Interviewer: The target is a tetratricopeptide repeat protein from Streptomyces.

Target sequence: MIAQLQGDYQQAEDRYRASLTILVELGDRAGIARSYGQLGVLHTQQQGPADGVPYTLQALALELEVGRPPATSLFWLSRQRALLGDDAFRSLLDEQLPGQVVASIMEVTQPQDEPPPDDQSAAP

Starting minibinder: QKLSVEEIKEKALEKYKKYKKILEAQGNNDKYEIAAKAFREVRKEQPGLSTFEIIEIQLFLLKNG

Predicted starting complex, target first:
């Protein structure tokens, strides 16, 4: 049971990483952002929110750079924050980002106990 | 003189308010689209923003717009 579930997650991860390699070769930055977002979701579900945060952050950064809506990435950061608690979430961000960026992320994320009802909930 | 990030944030908020009015007149209240339009104009006026500055300014707009 557990080994079979881990095999299913590994197949999904392999698929996303293979897609990411192709998208990087093509220069498709919107596609790259979607792949990072999908990896963030996968790792949050498979290994826990701490492992998903770095991927979701990469998706957010690319979305903002290319001018795509960041709603899905912000939703997942907020969910990861809710699962981790504020202190652990902030500590993870502090490991990867300057303090001013961390503060900005903390201001726009909220711990959520429920799925967002009305944002862009369609998958990337 | 080069603008500070705080000065850029103030100008970005002015652009946000402009596009909010325009888009609301069209029946569109999507804060993400309003912020994206505002930031596109900010980038034209302030080229060379770093990745961290891009993130900081856009998240500021989503928080304060």
């Amino acid at each position: 049971m557990i080994a079979q579930l881990q095999g299913d997650y590994q197949q999904a991860e392999d698929r996303y990483r293979a897609s990411l390699t192709i998208l990087v070769e093509l220069g498709d930055r919107a596609g790259i952002a979607r792949s990072y977002g999908q990896l963030g979701v996968l790792h949050t579900q498979q290994q826990g929110p701490a492992d998903g945060v770095p991927y979701t952050l990469q998706a957010l950064a690319l979305e903002l750079e290319v001018g795509r809506p960041p709603a899905t990435s912000l939703f997942w950061l907020s969910r990861q924050r809710a699962l981790l608690g504020d202190d652990a979430f902030r500590s993870l961000l502090d490991e990867q980002l300057p303090g001013q960026v961390v503060a900005s992320i903390m201001e726009v994320t909220q711990p959520q106990d429920e799925p967002p009802p009305d944002d862009q909930s369609a998958a990337p | 003189q080069k603008l500070s990030v705080e000065e850029i944030k103030e100008k970005a908020l002015e652009k946000y308010k402009k596009y909010k009015k325009i888009l609301e007149a069209q029946g569109n209240n999507d804060k993400y689209e309003i912020a994206a339009k505002a930031f596109r104009e900010v980038r034209k006026e302030q080229p060379g923003l770093s990745t961290f500055e891009i993130i900081e300014i856009q998240l500021f707009l989503l928080k304060n717009g």

Designer: All structures and binding outcomes here are computed predictions, not measurements.

Interviewer: Rank the binder carrying Y32Q, E56D and L62G against the reference, meaning the best design so far.

Designer: The reference is predicted to bind far more strongly. Its Y32 rests on target P70 and A71, while E56 grazes target Q100 and S104, and L62 grazes target P70 and L74. The variant cannot be placed reliably. Losing the aromatic ring may matter, but no substitution is isolated.

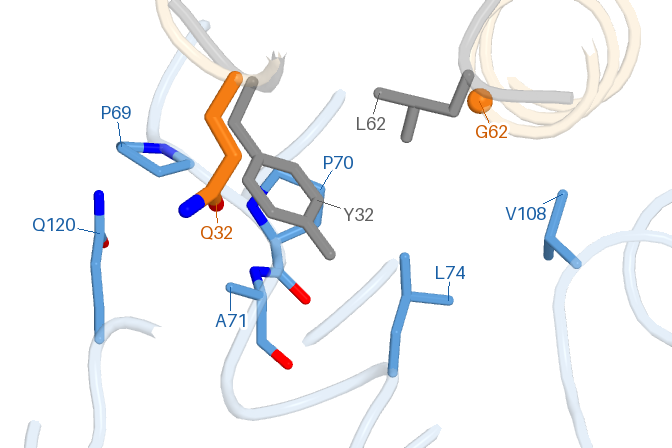
Y32Q and L62G overlaid on the earlier pose, with old side chains gray, new ones orange, and target residues, including P70, A71 and L74, blue. Throughout, dashed lines are the polar contacts of just the one model drawn; the text goes by what most predictions agree on, which may be fewer bonds.

Interviewer: Would a variant with F52D, Q58D and L62R be preferred?

Designer: No, the predictions favor the reference by far. Binder F52 normally covers target P98 and V101, and binder Q58 hydrogen-bonds to the backbone of target L64. No dependable pose emerges, perhaps because all three substitutions put charges beside nonpolar surface.

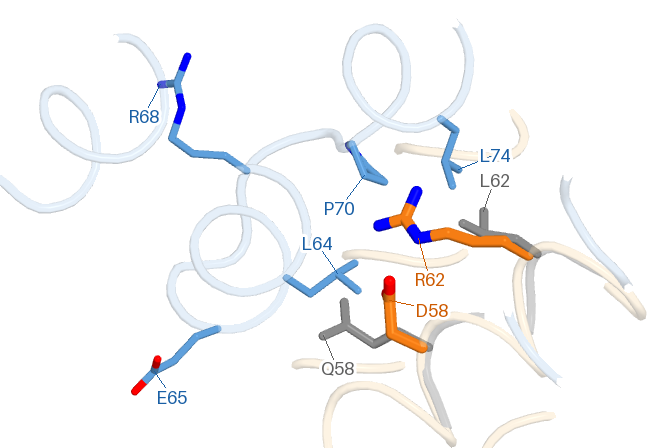
L62R and Q58D overlaid on the earlier pose, near target L64, E65, P70 and L74.

Interviewer: After V5I, does the binder attach better?

Designer: No, it is predicted to attach less well. Neither side chain, in the first helix, steadily touches the target. Binder R40 gains a hydrogen bond to the backbone of target G67, so the contacts don't explain the loss.

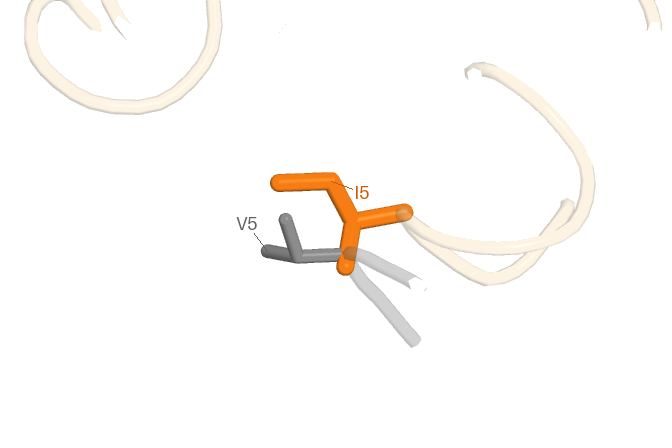
V5I, with no target residue close enough to draw.

Interviewer: What's the likely effect of E33Y?

Designer: A loss in predicted binding. The glutamate, in the binder's second helix, has no stable target partner, and tyrosine only brushes target P69. That leaves the drop unexplained.

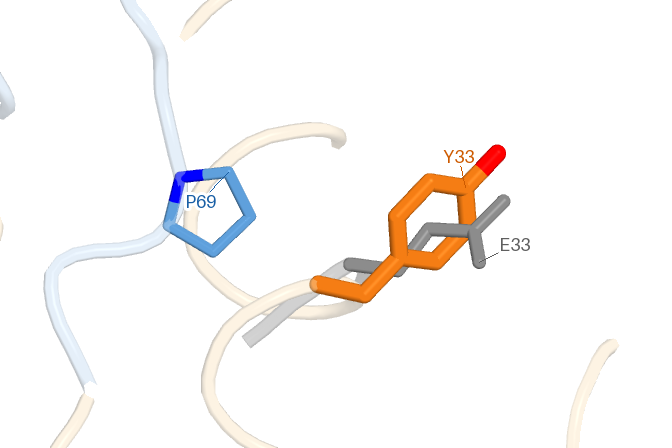
E33Y beside target P69.

Interviewer: Is F52L predicted to strengthen or weaken binding?

Designer: Predicted to weaken it. In the third helix, leucine keeps target P98 but loses V101, suggesting that the larger ring is needed to span both. Despite new contacts elsewhere, binder I54 also loses target L64, and binder L59 loses target V108.

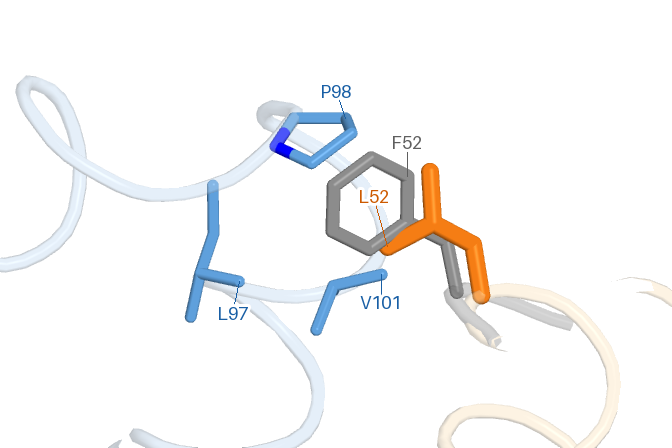
F52L beside target L97, P98 and V101.

Interviewer: Can I order D30N without worrying about losing binding?

Designer: Binding is expected to hold steady. This binder loop position makes no lasting target contact with or without its charge. With no gain, the reference stays.

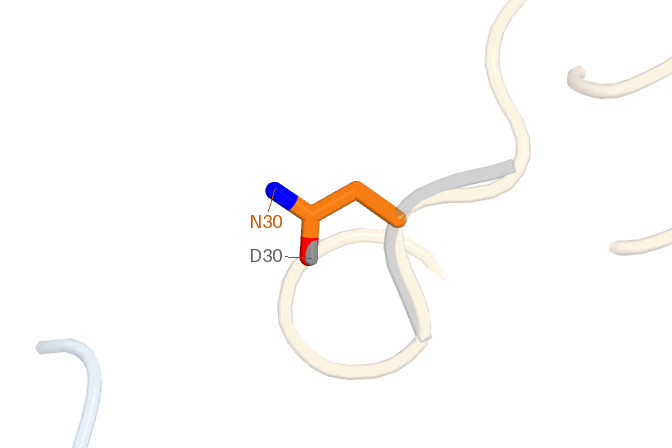
D30N, with the old binder overlaid on the new pose and no target residue nearby.

Interviewer: Which ranks higher, the reference or a variant with Y32F, Q58R and L59T?

Designer: The reference, by a large predicted margin. The variant has no trustworthy pose. Binder L59 ordinarily nestles among target L64, S104, I105 and V108, which threonine may be too short to reach. Removing the Y32 hydroxyl or placing a charge at binder position 58 could also contribute.

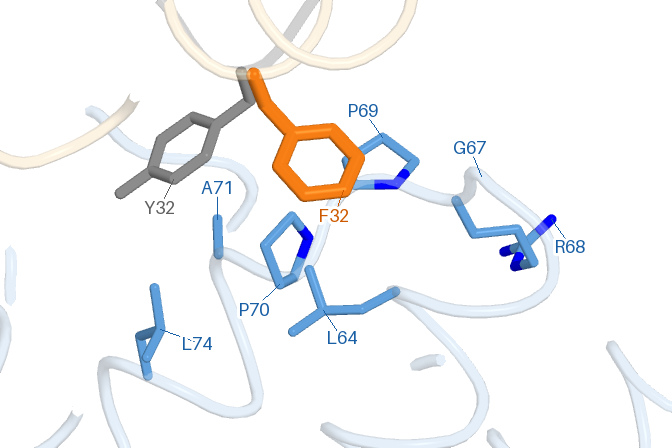
Y32F overlaid on the earlier pose, near target P69, P70, A71 and L74.

Interviewer: Would I54Q be preferred for engaging the target?

Designer: No, the reference is modelled to bind far better. Binder I54, in the third helix, leans on target L64. With glutamine the placement becomes uncertain, suggesting that a polar amide cannot replace this hydrophobic contact.

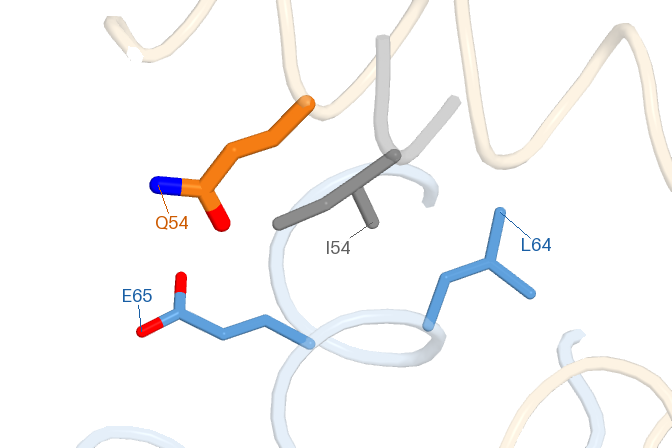
I54Q beside target L64 and E65.

Interviewer: With A36H, R43Y and K63D, does the binder attach better?

Designer: No, predicted attachment is much poorer, with no reliable pose. In the reference, A36 skims target G67, R43 hydrogen-bonds to the backbone of target E65, and K63 lies against target E107. Aspartate might repel that glutamate, but this round cannot separate the substitutions.

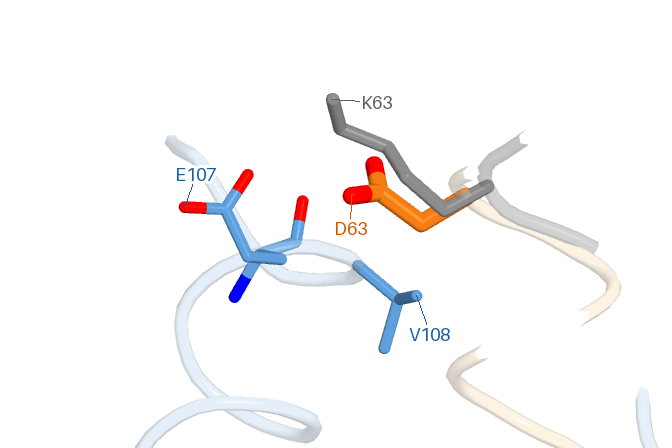
K63D beside target E107 and V108.

Interviewer: What's the likely effect of Y32T, I55Y and Q58M?

Designer: A large predicted loss. Binder I55 normally fits against target A61 and L64, where tyrosine may be too bulky. The binder also gives up the Y32 ring and the Q58 amide. Without a credible pose, the cause stays open.

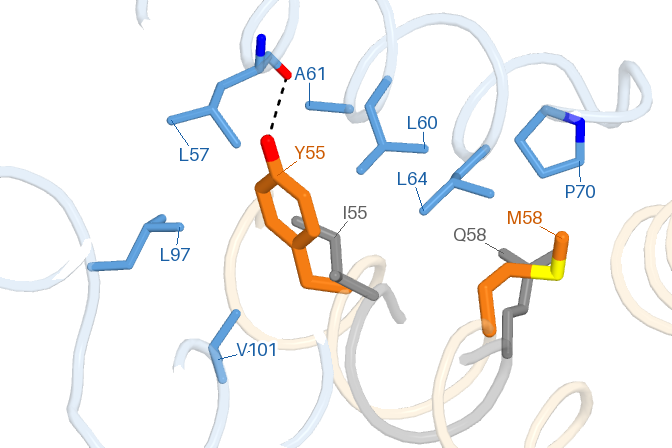
I55Y and Q58M near target L60, A61, L64 and V101.

Interviewer: Does I54Y strengthen or weaken binding?

Designer: It is predicted to weaken it greatly, leaving no settled pose. Since both glutamine and tyrosine fare badly, the contact with target L64 seems to need a compact, nonpolar side chain.

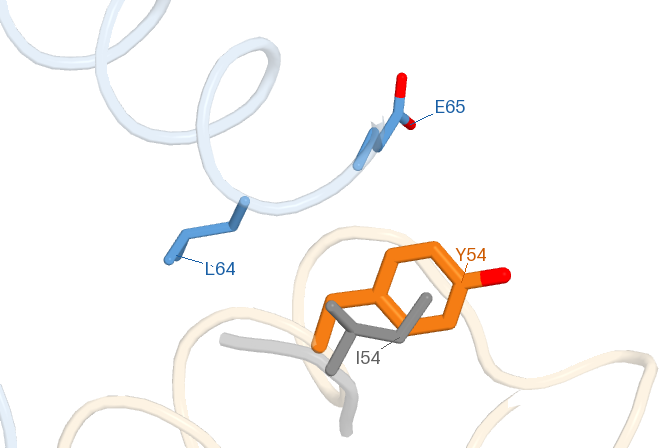
I54Y beside target L64 and E65.

Interviewer: Can I order R43Y alone without risking binding?

Designer: No, computed binding drops sharply, and the pose is unresolved. Tyrosine probably cannot reproduce the flexible arginine's reach from the second helix to the backbone of target E65. This substitution alone could account for the earlier loss with A36H and K63D, though that doesn't clear them.

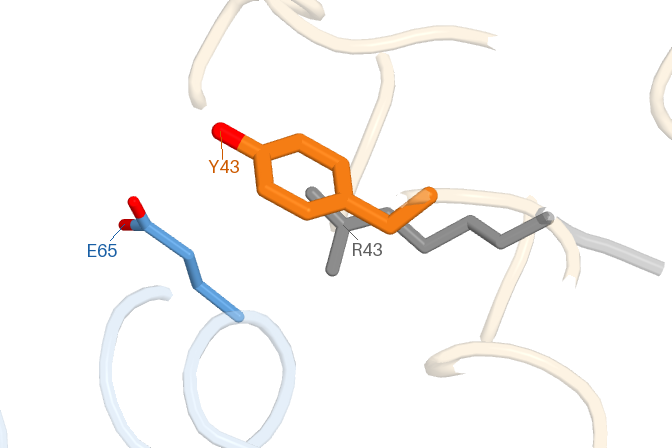
R43Y beside target E65.

Interviewer: Rank K37D against the reference: which binds more strongly?

Designer: Neither; the predictions look equivalent. Neither residue at this second-helix position holds a target contact, which may be why charge reversal is tolerated. It isn't carried forward.

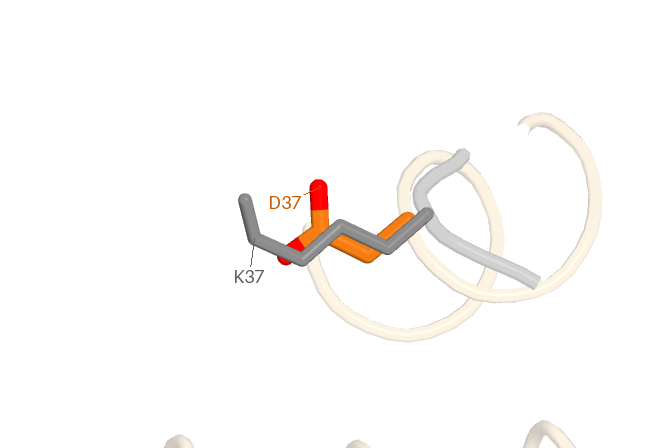
K37D, with no target residue close enough to draw.

Interviewer: Would V5E, A25K and N29T together be preferred?

Designer: No, the reference is predicted to bind better. Binder position 5, previously without a steady contact, now grazes target Q100, while positions 25 and 29 remain unengaged. The pose shifts, but the contacts offer no clear cause.

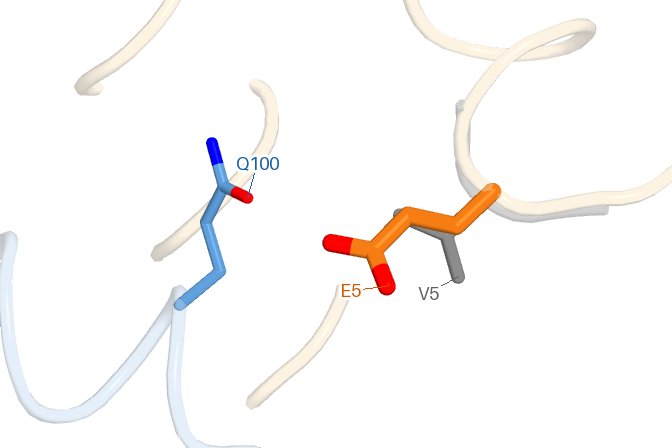
V5E near target Q100, with the old binder overlaid on the new pose.

Interviewer: Does the binder attach better after R43N?

Designer: No, modelled attachment is weaker. Asparagine loses the bond to the backbone of target E65, the binder shifts, and its F52 leaves target P98 and V101. Other contacts form, but apparently neither a short amide nor an aromatic ring replaces this arginine.

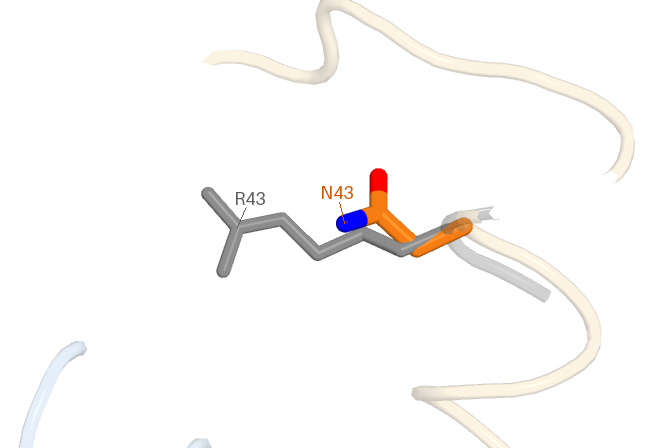
R43N, with the old binder overlaid on the new pose and no target residue nearby.

Interviewer: What's the likely effect of L59M?

Designer: A predicted gain, making this the new reference. Methionine keeps target S104, I105 and V108 and trades L64 for L74, so its longer, flexible chain may fit this largely nonpolar patch better. Binder T51 also gains a hydrogen bond to target E65, and binder I55 exchanges target A61 for I105.

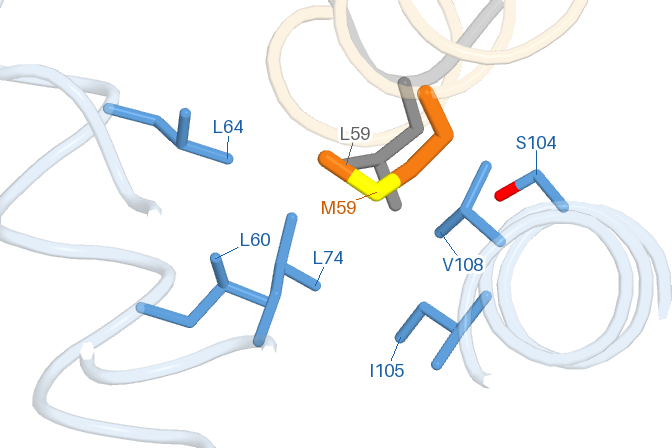
L59M among target L64, L74, S104, I105 and V108.

Interviewer: Is adding K63N predicted to strengthen or weaken binding?

Designer: To weaken it, so lysine stays. It lies against target E107, whereas asparagine only skims target S104 and E107; length and positive charge may both help. The pose shifts, binder Y32 loses target A71 and L74, and binder R43 swaps its backbone bond at target E65 for a salt bridge.

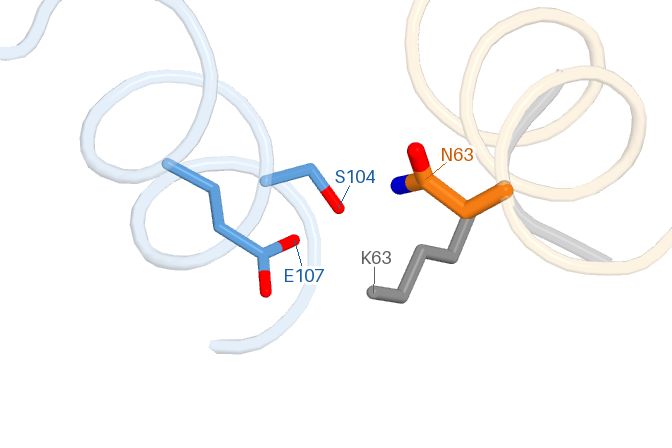
K63N near target S104 and E107, with the old binder overlaid on the new pose.

Interviewer: Can I order E56I without worrying about losing binding?

Designer: Binding is expected to improve, and E56I joins L59M in the reference. The glutamate hydrogen-bonds to target Q100. Isoleucine gives up that bond but rests on both target Q100 and V101, while binder M59 picks up target L64. Added nonpolar contact plausibly outweighs the lost bond.

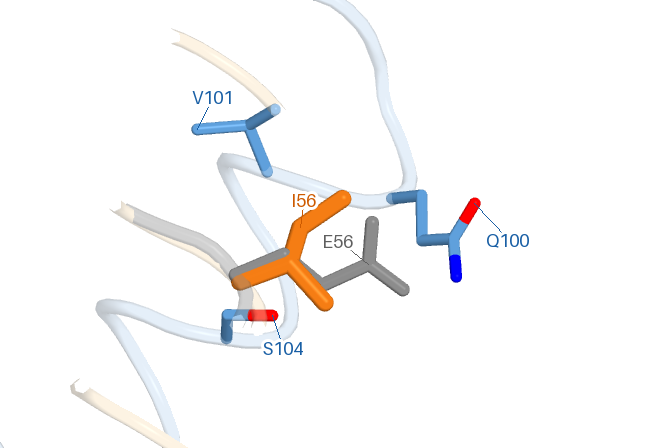
E56I beside target Q100, V101 and S104.

Interviewer: Rank a variant with D30N, A36I and Q58N against the reference.

Designer: The variant is predicted to be stronger and becomes the reference. Where binder A36 meets only target P69, isoleucine spans the target loop at G67, R68 and P69, and binder R40 gains a hydrogen bond to that loop's G67 backbone. Binder N58 keeps contact with target L64, though I55 and M59 lose it, and N30 remains unengaged. Better loop coverage may explain the gain, but A36I is never tried alone.

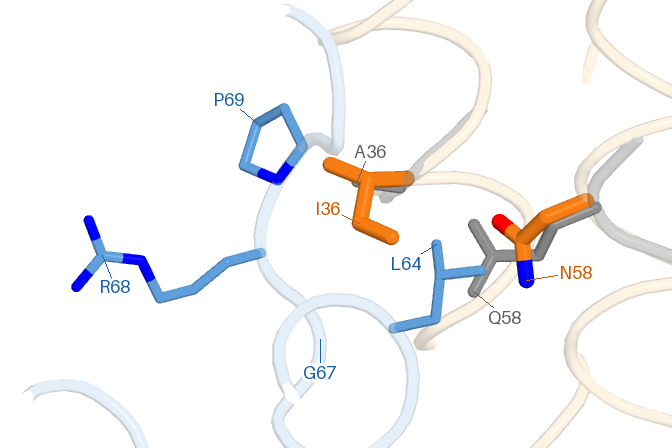
A36I and Q58N near target L64, G67, R68 and P69.

Interviewer: Which design is best overall?

Designer: The one carrying D30N, A36I, E56I, Q58N and L59M. It has a confidently modelled interface and is predicted to bind far better than the start.

Final sequence: QKLSVEEIKEKALEKYKKYKKILEAQGNNNKYEIAIKAFREVRKEQPGLSTFEIIIINMFLLKNG

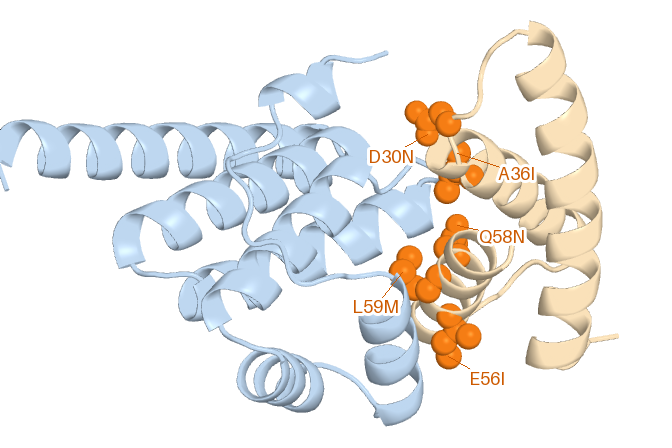
The final complex, with the target pale blue, the binder pale orange, and side chains that differ from the start as orange spheres.

Interviewer: What does this target want from a binder?

Designer: The predictions favor a largely hydrophobic face on the binder's third helix: aromatic F52 over target L97, P98 and V101, compact I54 against target L64, I55 and I56 around target V101, and flexible M59 reaching target L74, I105 and V108. On the second helix, they favor Y32 over target P70, A71 and L74, with I36 along the neighboring target loop, although neither is isolated.

Polar contacts complete the modelled interface. Binder R40 and R43 bond to the target backbone at G67 and E65, binder T51 bonds to target E65, and binder K63 forms a salt bridge with target E107. The predictions argue against glutamine or tyrosine at binder position 54, shrinking F52, replacing R43 and shortening K63. Positions outside the interface also need care: D30N and K37D look neutral, yet even the conservative V5I lowers predicted binding.